A tyrosine on a loop of the PadR family transcriptional regulator from Thalassobaculum is the landmark of this binding site. The starting design, a 67-residue minibinder, gathers side chains from both of its helices around it. All structures and binding effects described here are computed, not measured in a laboratory.

Target sequence: MSIQEILHEEWRIAILTSLKALPGSVGYEGLLQKLVASYHHYYLTRDEMQSELRWLRDAGLVRLHDNVTPSRITYTATLSDKGLAVAEGRLRAAGVRLPGE

Starting binder: DDEEIEEEREAFLRILAKNLSAVVGIRRRELKENESISIEEFIEELREDIKGILKKYLKIYRRYLSQ

This is the structural model for those sequences.
Amino acid sequence: MSIQEILHEEWRIAILTSLKALPGSVGYEGLLQKLVASYHHYYLTRDEMQSELRWLRDAGLVRLHDNVTPSRITYTATLSDKGLAVAEGRLRAAGVRLPGE
Amino acid sequence: DDEEIEEEREAFLRILAKNLSAVVGIRRRELKENESISIEEFIEELREDIKGILKKYLKIYRRYLSQ
Repeated sequence: MSIQEILHEEWRIAILTSLKALPGSVGYEGLLQKLVASYHHYYLTRDEMQSELRWLRDAGLVRLHDNVTPSRITYTATLSDKGLAVAEGRLRAAGVRLPGE
Repeated sequence: DDEEIEEEREAFLRILAKNLSAVVGIRRRELKENESISIEEFIEELREDIKGILKKYLKIYRRYLSQ
């Protein structure tokens, strides 16, 4: 695996873990950026976070709600049952690191 | 292979530098926007952030080398 592939795996588990910690496992993309930075030390740009959230949606690990404004689309993510199992280490997903590793 | 290893090393250094720069920018903005944050608090928080970043990225690089 390349360093970028390893880093993407780390970002994804950090996002799922951060989302699990929020009330209802629901989180706005900007809050997720802050949590991943504060607790996991990964400083994603807005574009990077949005790309990872779309990847996680396509993998069935989160659901996304599109917040449409005149200037852009932003996301609010909800952790799926599969996403929760991955975040807790109960299920392995290709492209996502095991939690706590 | 030597070229690929060097490209991966450069990519890693660029990503690390981006994260270090980002945390400095975030902490500077917080200091500017909140007069109750002292310079001492800013330095201590930044020091802890940098420690965390270096620890994470050293682990990532070691994982790359070990595969």

Each mutant is compared with the parent sequence, the best design up to that point.

## Mutant 1: Q67K

Gln67, the binder's last residue, rests against target Met1 and hydrogen-bonds to its backbone. The Q67K variant is predicted to be a worse binder than the parent sequence. Lysine only grazes Met1, so the lost bond and packing probably explain the drop.

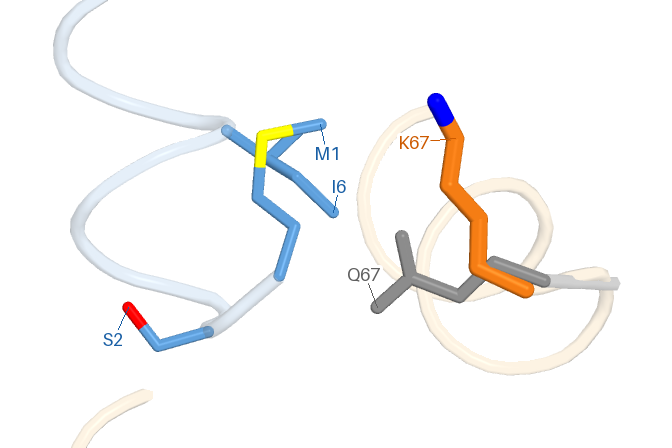
Q67K, with the old side chain in gray, the new one in orange, and target Met1, Ser2 and Ile6 in blue. Dashes in these pictures mark polar contacts in a single prediction; the description keeps to bonds found in a majority of the models.

## Mutant 2: E8V

Glu8, in the binder's first helix, touches target Ser2 and hydrogen-bonds to the Ile3 backbone. In the model, E8V performs worse than the parent sequence. Valine hardly reaches Ile3, and binder Tyr61 loses that residue too. A likely cause is that valine's side chain cannot hydrogen-bond.

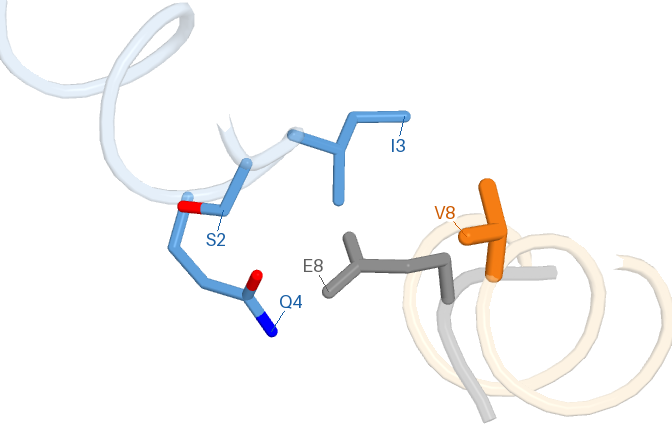
E8V beside target Ser2, Ile3 and Gln4.

## Mutant 3: Y64L

Tyr64, in the binder's second helix, leans on target Ile3. The predicted interface for Y64L is about as good as before, and the parent sequence stays. Leucine meets target Ile6 instead, while Ile3 trades binder Tyr61 for Ile15. These hydrophobic exchanges seem to balance.

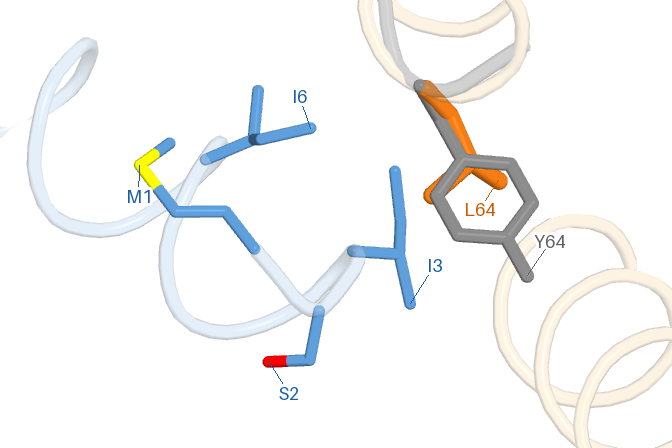
Y64L with target Met1, Ser2, Ile3 and Ile6.

## Mutant 4: E8I

E8I puts a branched hydrocarbon where binder Glu8 meets target Ser2 and the Ile3 backbone. Predicted affinity declines. Isoleucine does pack against Ile3, and binder Tyr64 picks up Ser2, though Tyr61 loses Ile3. The new packing apparently cannot repay the missing hydrogen bond.

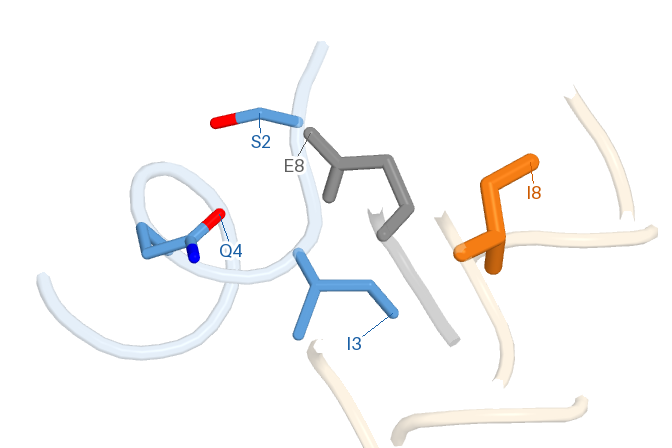
E8I near target Ser2, Ile3 and Gln4.

## Mutant 5: K18N

Lys18, in the binder's first helix, forms a salt bridge with target Glu48. K18N is modelled to be as good a binder as the parent sequence, and is not kept. Asparagine has no lasting target contact, suggesting that the bridge adds little, perhaps because water competes for its charges.

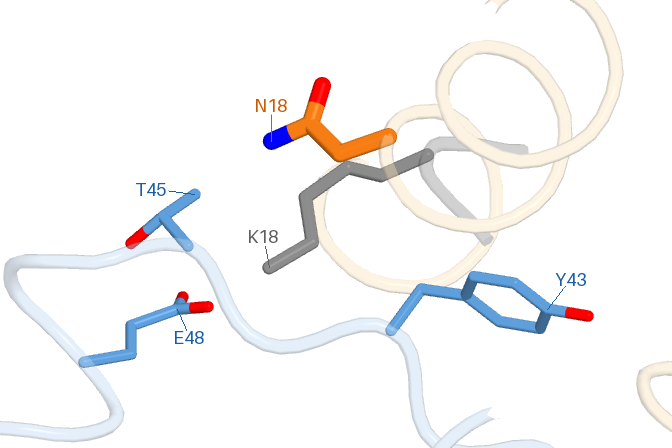
K18N with target Tyr43, Thr45 and Glu48.

## Mutant 6: Y57F

Tyr57, in the binder's second helix, sits against target Leu7 and Tyr42. Y57F is predicted to perform better, and becomes the parent sequence. Phenylalanine keeps Tyr42 but releases Leu7, while binder Ile60 gains target Ile6 and binder Tyr61 loses Ile3. Removing the hydroxyl may spare the cost of burying a polar group in a hydrophobic patch.

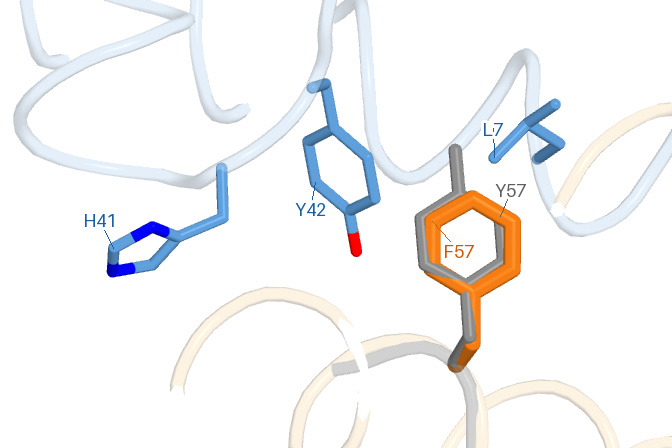
Y57F among target Leu7, His41 and Tyr42.

## Mutant 7: K18R+V23E+F57W+K59V

Binder Lys18 pairs with target Glu48, Val23 touches Tyr43, Phe57 touches Tyr42, and Lys59 brushes Glu101. With all four replaced, the computed interface is far worse.

Arg18 keeps the salt bridge and adds target Thr45 and the Tyr43 backbone. Glu23 hydrogen-bonds to target His41 and Tyr43, Trp57 reaches Leu7 and Tyr42, and Val59 has no stable partner. However, binder Ile53 leaves Tyr43, and binder Lys56 stops packing against His40 and His41. Added charge or bulk may disturb the fit to this loop, but no single replacement can be blamed.

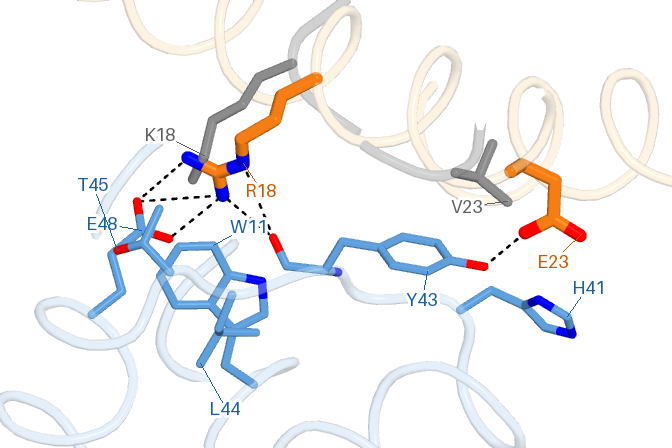
K18R+V23E with target Trp11, His41, Tyr43, Thr45 and Glu48.

## Mutant 8: K55R

Lys55, in the binder's second helix, has no persistent contact with the target. For K55R, predicted affinity holds steady, and the parent sequence stands. Arginine keeps the charge and also finds no partner, which probably explains the tie.

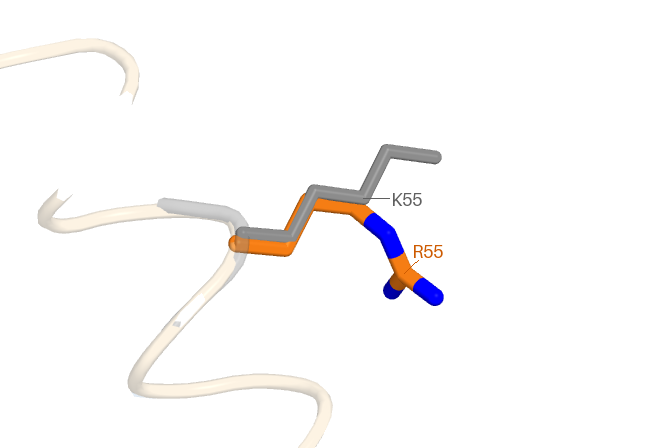
K55R, with no target residue close enough to draw.

## Mutant 9: I26L

Ile26, in the binder's first helix, packs against target Tyr43. I26L is expected to bind about as well as the parent sequence, and is not adopted. Leucine only skims Tyr43, so close packing from this position seems dispensable.

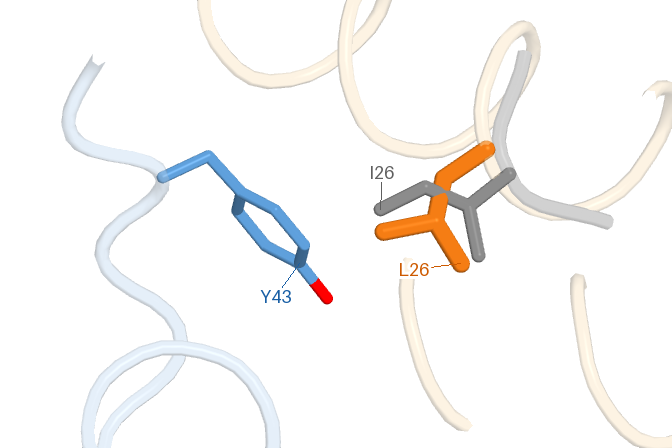
I26L beside target Tyr43.

## Mutant 10: E8W+I53L+F57I+Q67K

Binder Glu8 and Gln67 bond to the target backbone at Ile3 and Met1, while Ile53 and Phe57 meet target Tyr43 and Tyr42. This mutant performs far worse in the prediction.

Trp8, Leu53 and Lys67 still touch the target, but both backbone bonds vanish, as does the one from binder Asn19 to Tyr43. Neither Ile57 nor binder Ile60 holds Tyr42. Q67K was unfavorable alone, though the damage here may be shared.

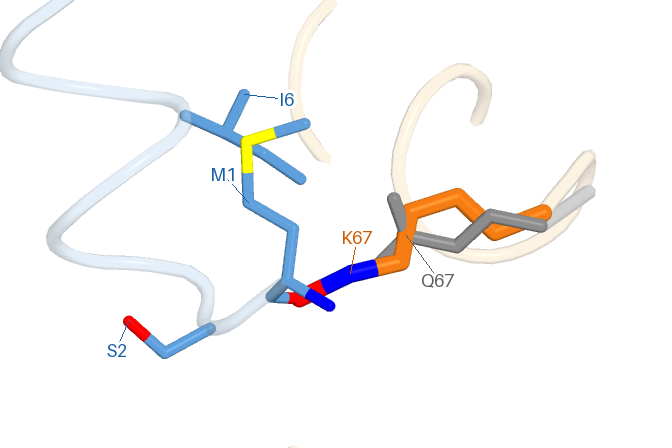
Q67K from this mutant, with target Met1, Ser2 and Ile6.

## Mutant 11: E8R

E8R reverses the charge where binder Glu8 contacts target Ser2 and the Ile3 backbone. The modelled interface is far worse than that of the parent sequence. Arginine finds no stable contact, and packing shifts elsewhere. Ile3 begins a target helix, where exposed backbone NH groups typically favor hydrogen-bond acceptors, so a positively charged donor is probably a poor match.

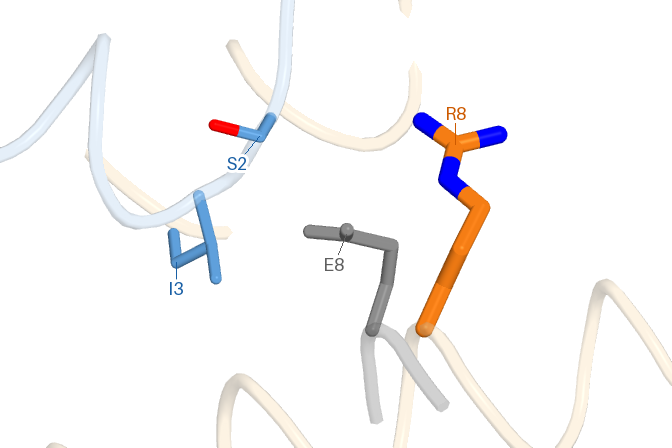
E8R near target Ser2 and Ile3.

## Mutant 12: D2E+E8Q+V23A+S38T

Binder Asp2, in the first helix, and Ser38, in a loop, lack steady target contacts. Glu8 holds target Ser2 and Ile3, and Val23 touches Tyr43. Predicted affinity improves, and all four replacements join the parent sequence.

Gln8 preserves the Ser2 contact and backbone bond while adding packing against Ile3. Ala23 still touches Tyr43, and Glu2 and Thr38 remain off the interface. Glutamine, a neutral acceptor, is a plausible contributor, but its effect is not isolated.

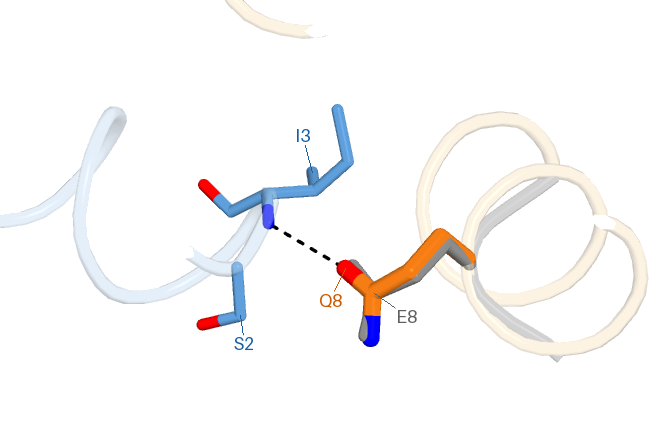
E8Q with target Ser2 and Ile3.

## Mutant 13: E2D

E2D reverts binder Glu2, which has no regular target partner. The variant is computed to be as good a binder as the parent sequence, so Glu2 stays. Aspartate makes no steady contact either, suggesting that D2E contributed little to the preceding gain.

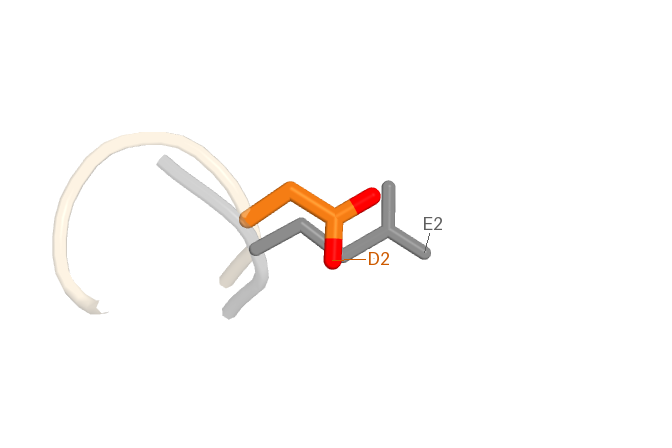
E2D, with no target residue near enough to show.

## Mutant 14: Q8Y+K18A+K56L+I60V

Binder Gln8 holds target Ser2 and Ile3, Lys18 pairs with Glu48, Lys56 lies along His40 through Tyr42, and Ile60 spans Ile6 and Tyr42. The mutant is predicted to perform far worse. No reliable bound arrangement emerges, so contacts cannot explain the result.

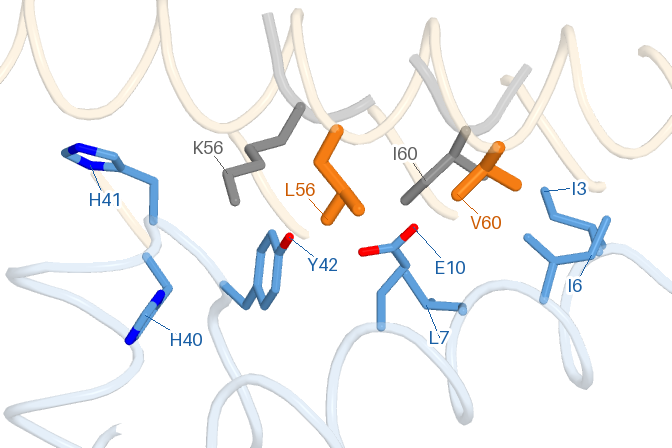
K56L+I60V with target Ile3, Ile6, Leu7, Glu10, His40, His41 and Tyr42.

## Mutant 15: Q8I+A23M+D49W+R63I

Binder Gln8 bonds to target Ile3, Ala23 touches Tyr43, and Asp49 grazes His41 and Tyr43. Binder Arg63 forms salt bridges with target Glu9 and Glu10 and lies against Ile6 and Arg97. The mutant's predicted interface is far worse.

Ile8 disengages and Ile63 loses the bridges, while Met23 and Trp49 keep similar contacts. Binder Asn19 also loses its bond to Tyr43, and Phe57 leaves Tyr42. The loss at position 8 echoes E8I, but may be only part of the cause.

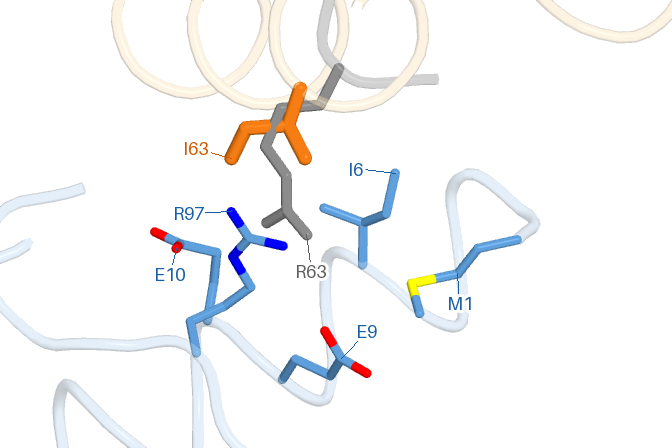
R63I among target Ile6, Glu9, Glu10 and Arg97.

## Mutant 16: F12I

Phe12, in the binder's first helix, rests on target Ile3. For F12I, computed affinity holds steady, leaving the parent sequence unchanged. Isoleucine keeps the contact, so an aromatic ring appears unnecessary here.

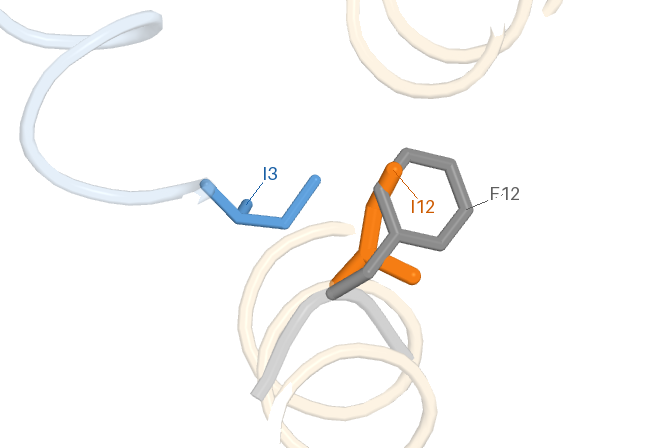
F12I beside target Ile3.

## Mutant 17: R63H

Arg63, in the binder's second helix, bridges to target Glu9 and Glu10 and touches Ile6 and the like-charged Arg97. R63H is predicted to bind about as well as the parent sequence, and is not kept. Histidine retains the packing and hydrogen-bonds to Arg97. That bond and reduced repulsion may offset the lost bridges.

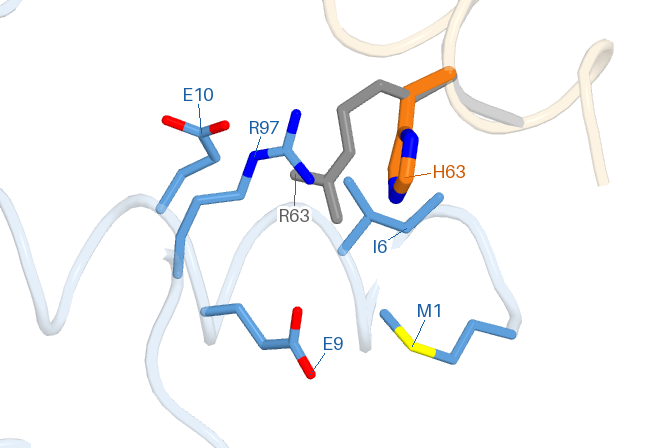
R63H with target Ile6, Glu9, Glu10 and Arg97.

## What this target wants

The best design carries D2E+E8Q+V23A+S38T+Y57F. Its interface is confidently modelled, and it is predicted to bind far better than the starting design.

Final binder: DEEEIEEQREAFLRILAKNLSAAVGIRRRELKENESITIEEFIEELREDIKGILKKFLKIYRRYLSQ

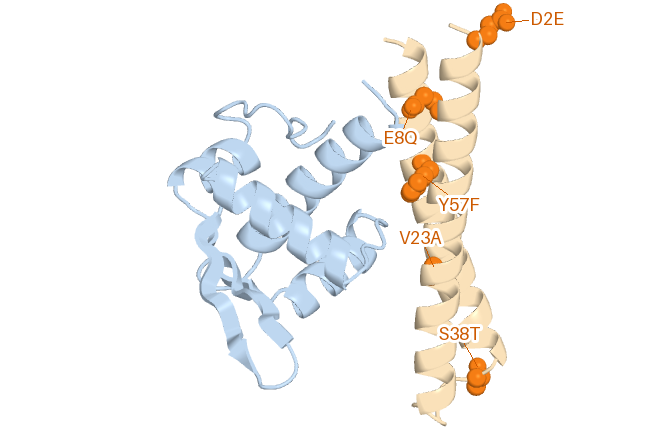
The final complex, with the target in pale blue, the binder in pale orange, and side chains changed from the start as orange spheres.

The predictions favor hydrogen bonds to the target's N-terminal backbone, from glutamine or glutamate at binder position 8 and glutamine at 67. They disfavor valine, isoleucine and especially arginine at 8, and lysine at 67.

At the target's tyrosine loop, they favor binder Phe57 against Tyr42, accompanied by Lys56 and Ile60. In the best model, binder Asn19 bonds to the Tyr43 backbone, with nonpolar residues at 22, 23, 26 and 53 packed around that tyrosine. Combinations that loosen several loop contacts fare far worse in the predictions.

Binder positions 12, 26 and 64 tolerate the hydrophobic alternatives tried, and the salt bridges at 18 and 63 each appear replaceable. Overall, the predictions favor preserving backbone hydrogen bonds and nonpolar packing over adding charge or bulk.